# Antibody Fv variants against a Streptococcus AbiV family protein

The target is an AbiV family abortive infection protein from Streptococcus.

Target sequence: MVDKDCYFDKIESILNGSSNFYISSTEQLNKCLDHVVQLISDSYVLYINDSYTSSSFLAISVLEEAGKIQMGIFIKGSDSYMRKDKLRDHKSKQIVGASHTICIGERIKNSISNENLEKIFKFIYSGELKDLREKAIYCDRKNNNIVTPKDLITQELARNLLLFAIESFDDNLVGWTDHSIELSKKTDLFFETIANSKMK

Starting Fv, numbered sequentially along each chain: VH: QVQLVQSGAEVKKPGASVKVSCKASGYTFRLPYSHWVRQAPGQGLEWVGWINVYNGNTFYAQKFRGRVTMTRDTSISTAYMELSRLRSDDTAVYYCARSGPRPEVSAMAYWGRGTLVTVSS VL: QAVLTQPPSVSGAPGQRVTISCTGSSSNSAAKSAVHWYQQLPGTAPKLLIYGSKQRASGVPDRFSGSKSGTSASLAITGLQAEDEADYYCQSYDISEIVFVFGGGTQLTVL

A model of the two together, with the target as the first chain:
């Protein structure tokens, strides 16, 4: 079980870092939001067409982008490039992207069992979700067998990752602009459609 | 039900400091942003700053930078605002207010009853 | 410097309609962000009335409505009642300065 206090300490460390990624206008933020919603839409289309591995890759990417963009809202810009930027690290972006969803309750908890929600938090904190992001794309060889993404990613995992990613977008990014509120109507529909669908 | 309970009224002399507390109960984990908003007698609302009670990140209105410090104690669900080098025009009711991702991250959905700070010689 | 400008006062008779404007500076900030509205009854803390420019907070009657066009937001109150007599504030977020901004407030008098 992931210790929430340790998880929050990690978030604080990431937020104290600096970055050359920042957002300084409503126009810039809305451009980023359109990108994230496109990723959500693509992940949704892949999921409803049974492309669970590709849907999962995009869902993990949504989580990372939500974290990065949320951080960018609160960073004053730097003129100099920083070589060791935490907003370029997949694990760090996943940790930040999940930060508000760990505290936000009823929609995601009612749609994903507490056991599955805990599993996602464990994957993020341990680095297993970072590894899964790579495994969602590439074939591999293990123990004299070929392993493909379909061997690793079930419909249930893909469903839970997509719902979690949509919730991360909602928790981190909705409400900063009128545009974000309009976009949330579309993503709420995606969430409800997936959450209310029976799995095969 | 979310409730924000603030510390009692304060009377201070010019040059002193004041520290106001805001204890949250109910769904405190859904409301990571703790704002401080003040209202001088007969005046409008003025945003002082905010703290993310989760990670301690703060932002202060330019007018208060250098004089205000916001902190939190997660173990007792309490946010604090300290204002130093008080002047008579700092006399106001100081409200804490909370916002979170739902319904809208920039909307202050819950408010404390306010703490009157009076600065007089 | 983000500024939200409201009329200092408005009035209306019971049953009438009033509107309260909230106008931001032109360059980027509050005028393009979501605008929220608060009601402050005498001697009380502010209460969230409208969020996201148009959405009513829980328990708010449908005679309160919000709208936004360009850099200007508006709160409309129809069917005025004596209990609507209060101060009303708009508020938004200035992304470029990372600050929250309140309008100057509007005193509504019900005649």
């Amino acid at each position: 079980m992931v210790d929430k206090d340790c998880y929050f300490d990690k978030i604080e460390s990431i937020l104290n870092g600096s970055s050359n990624f920042y957002i300084s206008s409503t126009e810039q933020l809305n451009k980023c939001l359109d990108h994230v919603v496109q990723l959500i839409s693509d992940s949704y289309v892949l999921y409803i067409n049974d492309s669970y591995t590709s849907s999962s890759f995009l869902a993990i990417s949504v989580l990372e982008e939500a974290g990065k963009i949320q951080m960018g809202i609160f960073i004053k810009g730097s003129d100099s490039y920083m070589r060791k930027d935490k907003l370029r690290d997949h694990k760090s972006k996943q940790i930040v992207g999940a930060s508000h969803t760990i505290c936000i309750g009823e929609r995601i908890k009612n749609s994903i069992s507490n056991e599955n929600l805990e599993k996602i938090f464990k994957f993020i904190y341990s680095g297993e979700l970072k590894d899964l992001r790579e495994k969602a794309i590439y074939c591999d060889r293990k123990n004299n067998n070929i392993v493909t993404p379909k061997d690793l990613i079930t419909q249930e995992l893909a469903r839970n990752l997509l719902l979690f990613a949509i919730e991360s977008f909602d928790d981190n990014l909705v409400g900063w602009t009128d545009h974000s509120i309009e976009l949330s109507k579309k993503t709420d529909l995606f969430f409800e459609t997936i959450a209310n669908s029976k799995m095969k | 039900q979310v409730q924000l309970v603030q510390s009692g009224a304060e009377v201070k002399k010019p040059g002193a400091s004041v520290k106001v507390s805001c204890k949250a109960s109910g769904y405190t984990f859904r409301l990571p942003y703790s704002h401080w908003v003040r209202q001088a007698p007969g005046q409008g609302l003025e945003w002082v700053g905010w703290i993310n009670v989760y990670n301690g990140n703060t932002f202060y209105a330019q007018k208060f930078r250098g004089r205000v410090t916001m902190t939190r104690d997660t173990s007792i669900s309490t946010a604090y605002m300290e204002l130093s080098r008080l002047r008579s025009d700092d006399t106001a009711v100081y409200y804490c207010a909370r916002s979170g991702p739902r319904p809208e991250v920039s909307a202050m959905a819950y408010w404390g009853r306010g703490t009157l700070v009076t600065v007089s010689s | 410097q983000a500024v939200l400008t409201q009329p200092p006062s408005v009035s209306g008779a019971p049953g009438q309609r009033v509107t309260i404007s909230c106008t931001g500076s032109s360059s980027n900030s509050a005028a393009k962000s979501a605008v929220h509205w608060y009601q402050q009854l005498p001697g009380t803390a502010p209460k969230l009335l409208i969020y996201g420019s148009k959405q009513r907070a829980s328990g708010v009657p449908d005679r309160f409505s919000g709208s936004k066009s360009g850099t200007s937001a508006s709160l409309a109150i129809t069917g005025l009642q004596a209990e609507d007599e209060a101060d009303y504030y708009c508020q938004s977020y200035d992304i470029s300065e990372i600050v929250f901004v309140f309008g100057g407030g509007t005193q509504l008098t019900v005649l």

All structures and binding changes here are computed predictions, not measurements.

## CDR-H3 and the surrounding loops

Step 1, heavy-chain R30G + light-chain I95R, brings a large decline in predicted affinity from the starting design. Originally, heavy-chain R30 rests against target I104 and E106, and light-chain I95 against target I23 through T26 and L29. The variant cannot be placed reliably on the target. Either the lost side chain or the new charge could be responsible, and the start remains the working design.

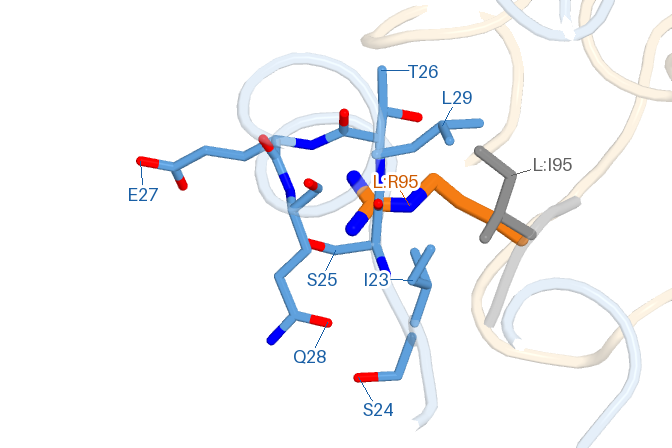
Light-chain I95R, overlaid on the earlier pose beside target I23 through L29, with the old side chain gray, the new one orange and target residues blue. Throughout, dashed lines are the polar contacts of just the one model drawn; some don't hold up in repeat predictions, and the text doesn't count them.

Step 2, heavy-chain R102H + light-chain A34D, is strongly unfavorable for predicted binding. Heavy-chain R102 forms salt bridges with target D170 and D188, while light-chain A34 grazes target G175 through D178 and I181. No dependable pose emerges for the variant. Histidine probably gives up the bridges, and aspartate may repel target D178, but the two effects are not separated.

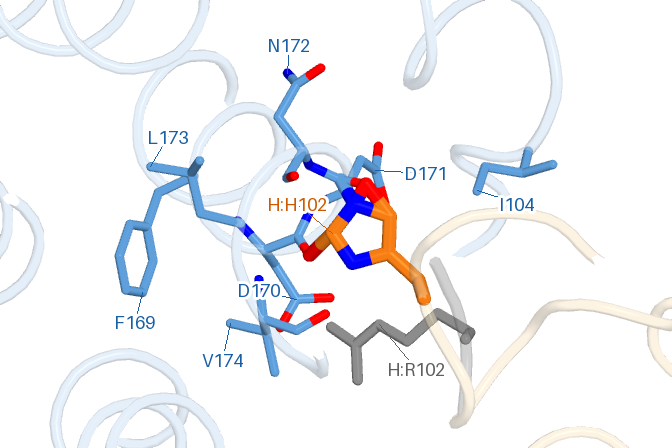
Heavy-chain R102H, with target I104 and F169 through V174.

In step 3, the modelled heavy-chain R102L variant binds far less favorably than the working design. This replacement alone leaves the pose uncertain. Arginine's pairing with the target's acidic residues seems to outweigh its closeness to the positive target R107, and neither leucine nor a mostly neutral histidine can supply that charge.

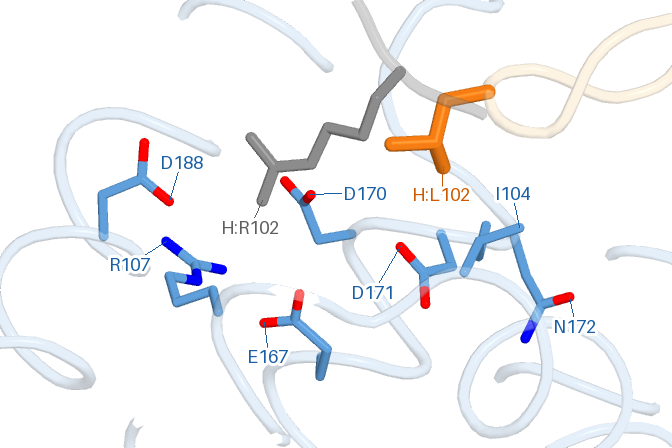
Heavy-chain R102L, with target R107, E167, D170, D171 and D188.

## CDR-L3 around target I73

Under light-chain K32D + I98K, step 4, predicted binding is much better, and both replacements enter the working design. Light-chain position 32 touches target T26 before and after. Light-chain I98 only leans on target F74 and K76, whereas lysine keeps those contacts, adds target I73, and hydrogen-bonds to the backbone of target I23, G72 and I73. Backbone carbonyls suit its charged tip, although the gain cannot be assigned to either replacement alone. Heavy-chain R102 also trades target D188 for E167.

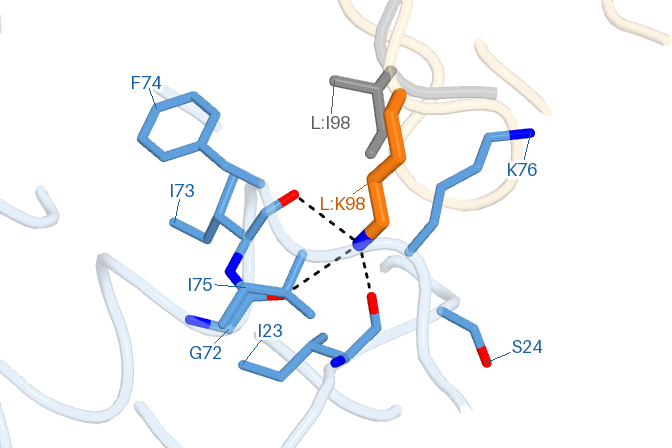
Light-chain I98K, with target I23, S24 and G72 through K76.

Once heavy-chain Y27V + light-chain Y93E is introduced in step 5, the Fv is predicted to be a much weaker binder. Heavy-chain Y27 hydrogen-bonds to target E106, while valine finds no lasting contact. Light-chain Y93 lies against target I73 and W176 and hydrogen-bonds to the I73 backbone, while glutamate keeps only W176. Either loss could matter, and both tyrosines stay.

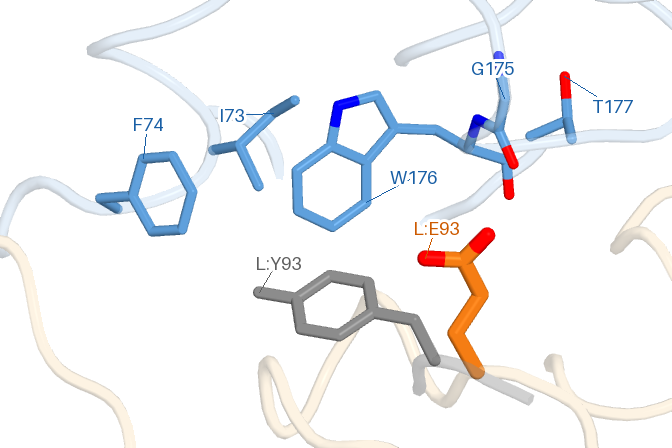
Light-chain Y93E, with target I73, F74 and G175 through T177.

Step 6, light-chain Y93H, gives a steep decline in computed affinity from the working design. Histidine meets target F74 and W176 but loses both the packing and the hydrogen bond at target I73, and the pose shifts. The smaller ring probably lacks tyrosine's reach.

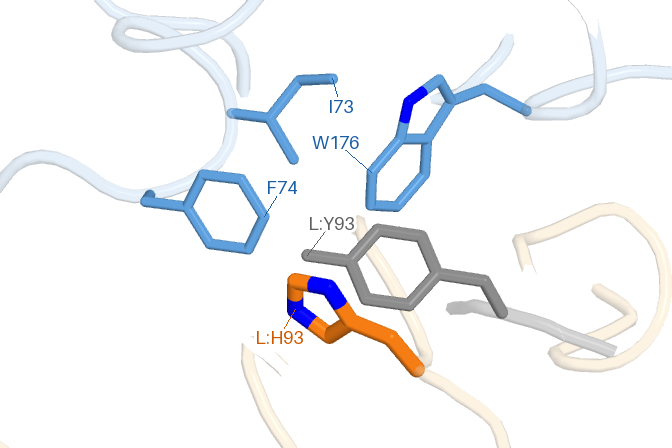
Light-chain Y93H, with target I73, F74 and W176.

The predicted effect of light-chain Y93R, step 7, is also strongly unfavorable. Arginine keeps target W176 but loses I73, and nearby light-chain I95 comes away from target L29 and I73. A long hydrogen-bond donor is apparently not enough, which suggests that the site needs tyrosine's particular placement of ring and hydroxyl.

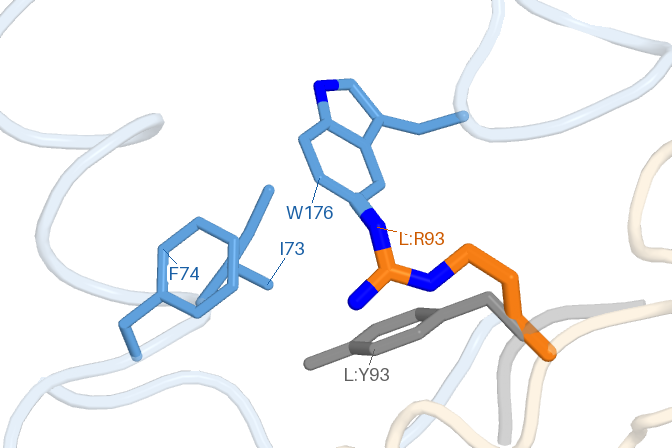
Light-chain Y93R, with target I73, F74 and W176.

In the modelled complex, step 8's heavy-chain Y33W + light-chain K98Q binds about as favorably as the working design. Heavy-chain position 33 exchanges a hydrogen bond to target Q70 and contact with W176 for packing against target F74. Of lysine's contacts, light-chain Q98 retains only the bond to the target I73 backbone. The replacements may each be tolerated or may offset one another. Neither is carried forward.

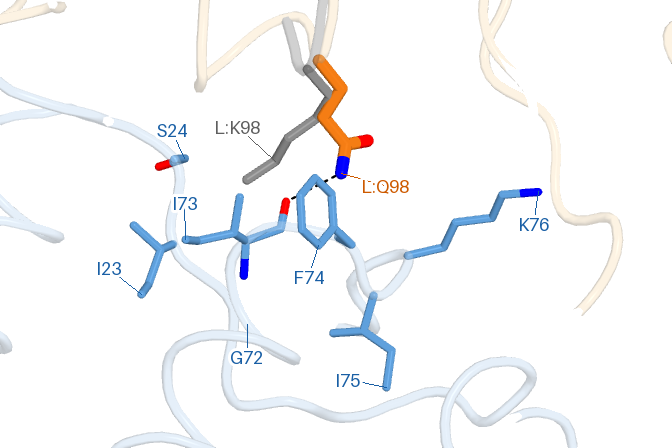
Light-chain K98Q, with target I23, S24 and G72 through K76.

## The heavy-chain loops and CDR-L3

Under heavy-chain V105R, step 9, predicted binding is better, and the replacement joins the working design. Valine has no persistent contact at this stage. Arginine reaches target D171, forming a salt bridge and a hydrogen bond to its backbone, and also lies against target W176. Its length and charge appear to suit the acidic patch that heavy-chain R102 already uses, and that residue switches back from target E167 to D188.

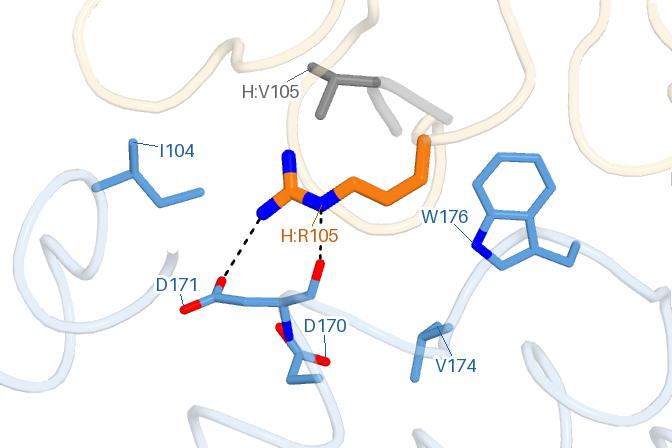
Heavy-chain V105R, with the earlier binder overlaid on the new pose, beside target D170, D171, V174 and W176.

With heavy-chain F29Y in step 10, the Fv is predicted to bind neither more tightly nor more weakly. Phenylalanine makes no stable contact in the working design, while tyrosine touches target I104 and hydrogen-bonds to E106. The new bond may merely replace one to water. Phenylalanine stays.

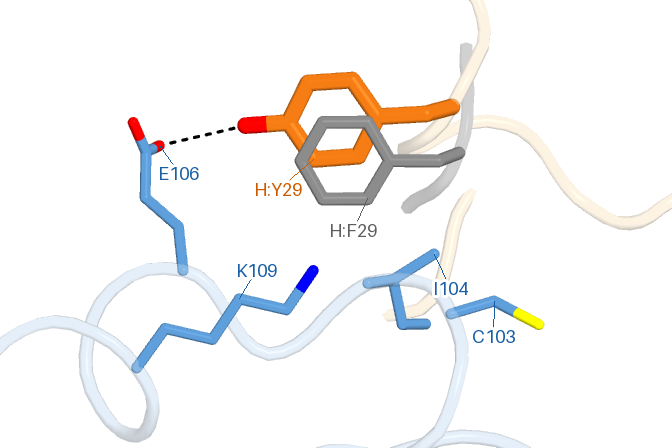
Heavy-chain F29Y, with target C103, I104, E106 and K109.

Step 11, light-chain S96Y, shows no real departure from the working design in predicted affinity. Serine brushes target S24 and tyrosine sits more fully against it, but covering a small polar residue probably offers little. The replacement is set aside.

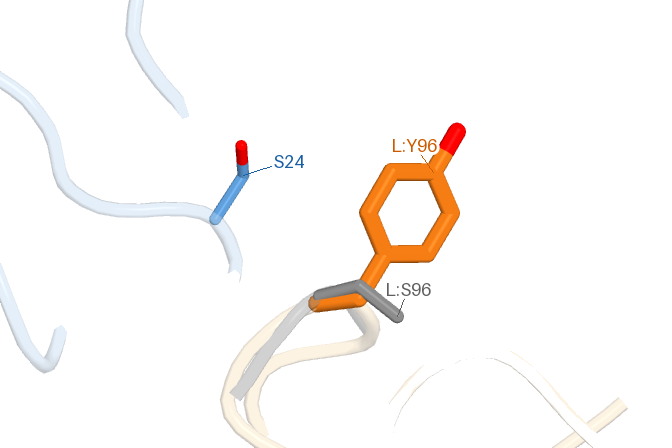
Light-chain S96Y, with target S24.

Step 12, heavy-chain Y54F + light-chain K98E, is unfavorable for predicted binding. Heavy-chain F54 keeps tyrosine's contacts with target F8 and C103 and adds H100 and I104. Light-chain E98 bonds to the backbone of target K76 and G77 instead of I23, G72 and I73, and light-chain Y93 also loses target I73. A carboxylate cannot donate hydrogen bonds to carbonyls, so the charge reversal is a plausible cause, though it is not tested alone.

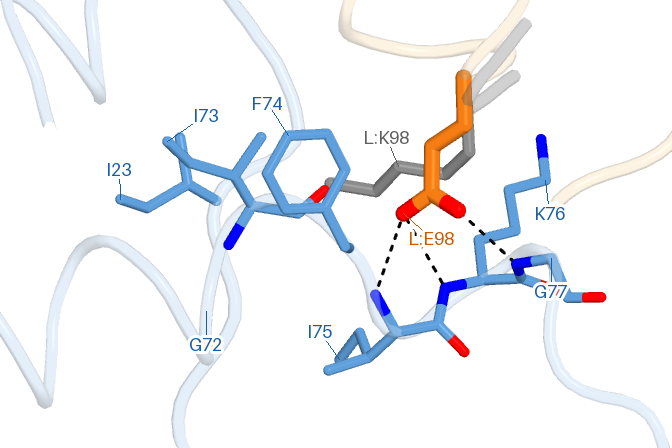
Light-chain K98E, with target I23 and G72 through G77.

## Around target T26 and W176

In step 13, the modelled light-chain I95N variant binds far less favorably than the working design. Isoleucine nestles among target I23, S25, L29 and I73, whereas asparagine yields no trustworthy pose. The two side chains are similar in size, so the likely problem is a polar amide in a largely hydrophobic site.

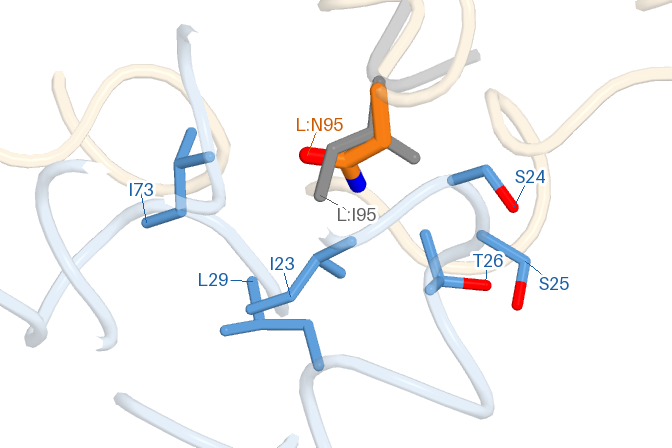
Light-chain I95N, overlaid on the earlier pose beside target I23 through T26, L29 and I73.

Under light-chain A30E, step 14, predicted binding is better, and the working design takes the replacement. Alanine has no lasting contact, and glutamate only skims target T26. Its neighbors change more: light-chain S29 now touches target S25, and light-chain S29 and D32 gain backbone hydrogen bonds with target T26. The benefit may therefore be indirect, through how CDR-L1 settles.

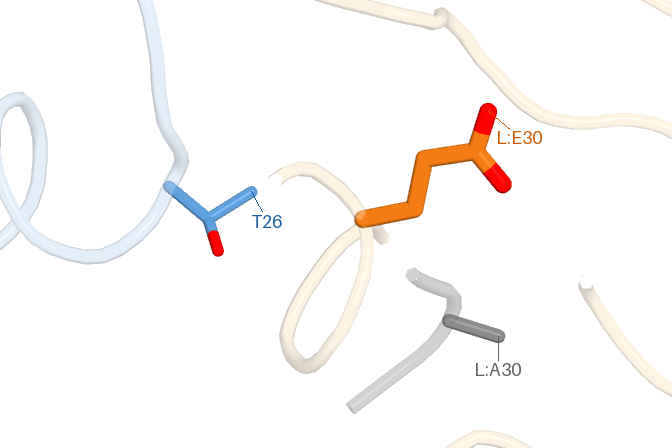
Light-chain A30E, with target T26.

Once light-chain I95L is introduced in step 15, the Fv is expected to bind about as tightly as before. Leucine keeps target S25, L29 and I73 and exchanges I23 for S24 and T26. This fits a site that accepts either branched hydrophobic side chain. Isoleucine stays.

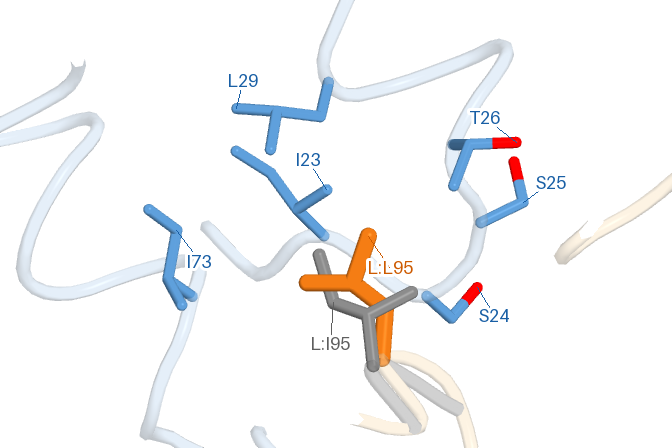
Light-chain I95L, with target I23 through T26, L29 and I73.

Step 16, heavy-chain N55D + light-chain F100K, produces a large decline in predicted affinity. In the working design, heavy-chain N55 touches target I11 and L15, and light-chain F100 rests on target W176. The variant has no reliable placement. Both replacements put charge beside nonpolar side chains, and either could account for the loss.

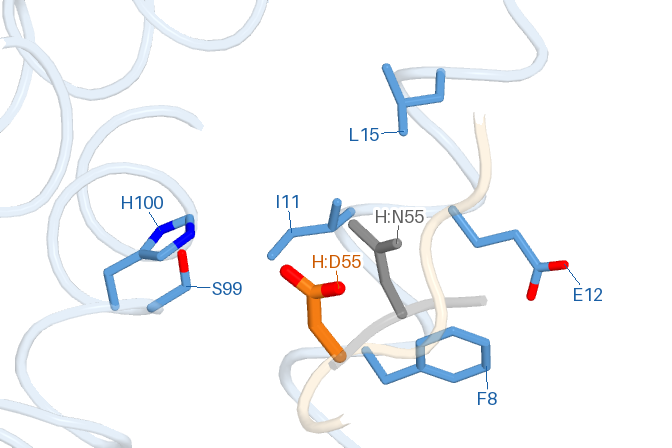
Heavy-chain N55D, with target F8, I11, E12 and L15.

The computed effect of light-chain A34K + Y93W, step 17, is strongly unfavorable. Lysine trades alanine's backbone hydrogen bond with target W176 for a bond to the target G175 backbone. Tryptophan still covers target I73 and W176 but loses the bond to the I73 backbone, like every other replacement of light-chain Y93. Heavy-chain R105 also loses its salt bridge to target D171, so the decline may have several causes.

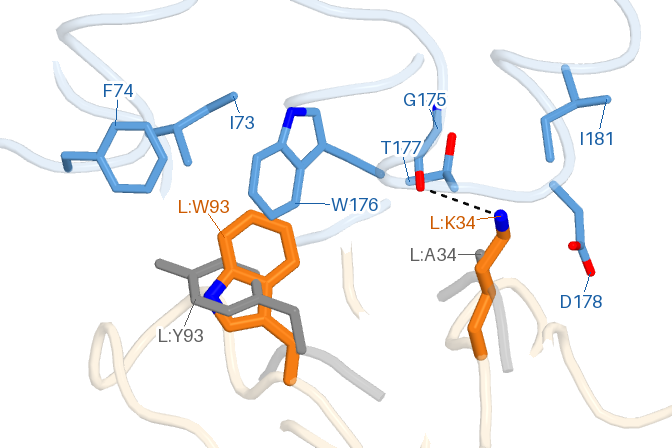
Light-chain A34K + Y93W, with target I73, F74, G175 through D178 and I181.

## The whole interface

The best design is that of step 14, carrying heavy-chain V105R and light-chain A30E + K32D + I98K. It is predicted to bind far better than the start, and its interface is modelled with confidence.

Final sequence: VH: QVQLVQSGAEVKKPGASVKVSCKASGYTFRLPYSHWVRQAPGQGLEWVGWINVYNGNTFYAQKFRGRVTMTRDTSISTAYMELSRLRSDDTAVYYCARSGPRPERSAMAYWGRGTLVTVSS VL: QAVLTQPPSVSGAPGQRVTISCTGSSSNSEADSAVHWYQQLPGTAPKLLIYGSKQRASGVPDRFSGSKSGTSASLAITGLQAEDEADYYCQSYDISEKVFVFGGGTQLTVL

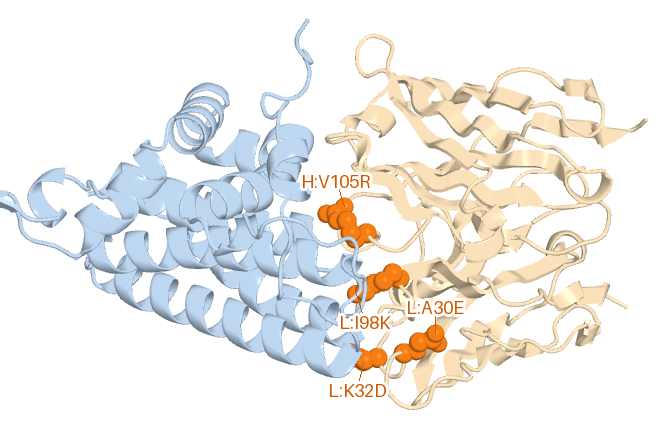
The final complex, with the target pale blue, the binder pale orange and side chains that differ from the start as orange spheres.

The predictions favor arginines at heavy-chain 102 and 105, facing target D170, D171 and D188. In the light chain, they favor tyrosine at 93, spanning target I73 and W176 while bonding to the I73 backbone, and isoleucine or leucine at 95, beside target L29 and I73. Light-chain 98 seems to suit a hydrogen-bond donor such as lysine or perhaps glutamine, though that evidence comes only from paired replacements. Glutamate is favored at light-chain 30, apparently for how it seats CDR-L1 against target T26, while the separate contribution of light-chain D32 is unknown.

The predictions argue against removing the charge at heavy-chain 102, replacing light-chain Y93, or making light-chain 95 polar. Less certainly, they discourage an acid at light-chain 98 and new charges beside the nonpolar partners of heavy-chain N55 and light-chain F100. Extra contact alone is not enough, as tyrosines at heavy-chain 29 and light-chain 96 bring no predicted gain.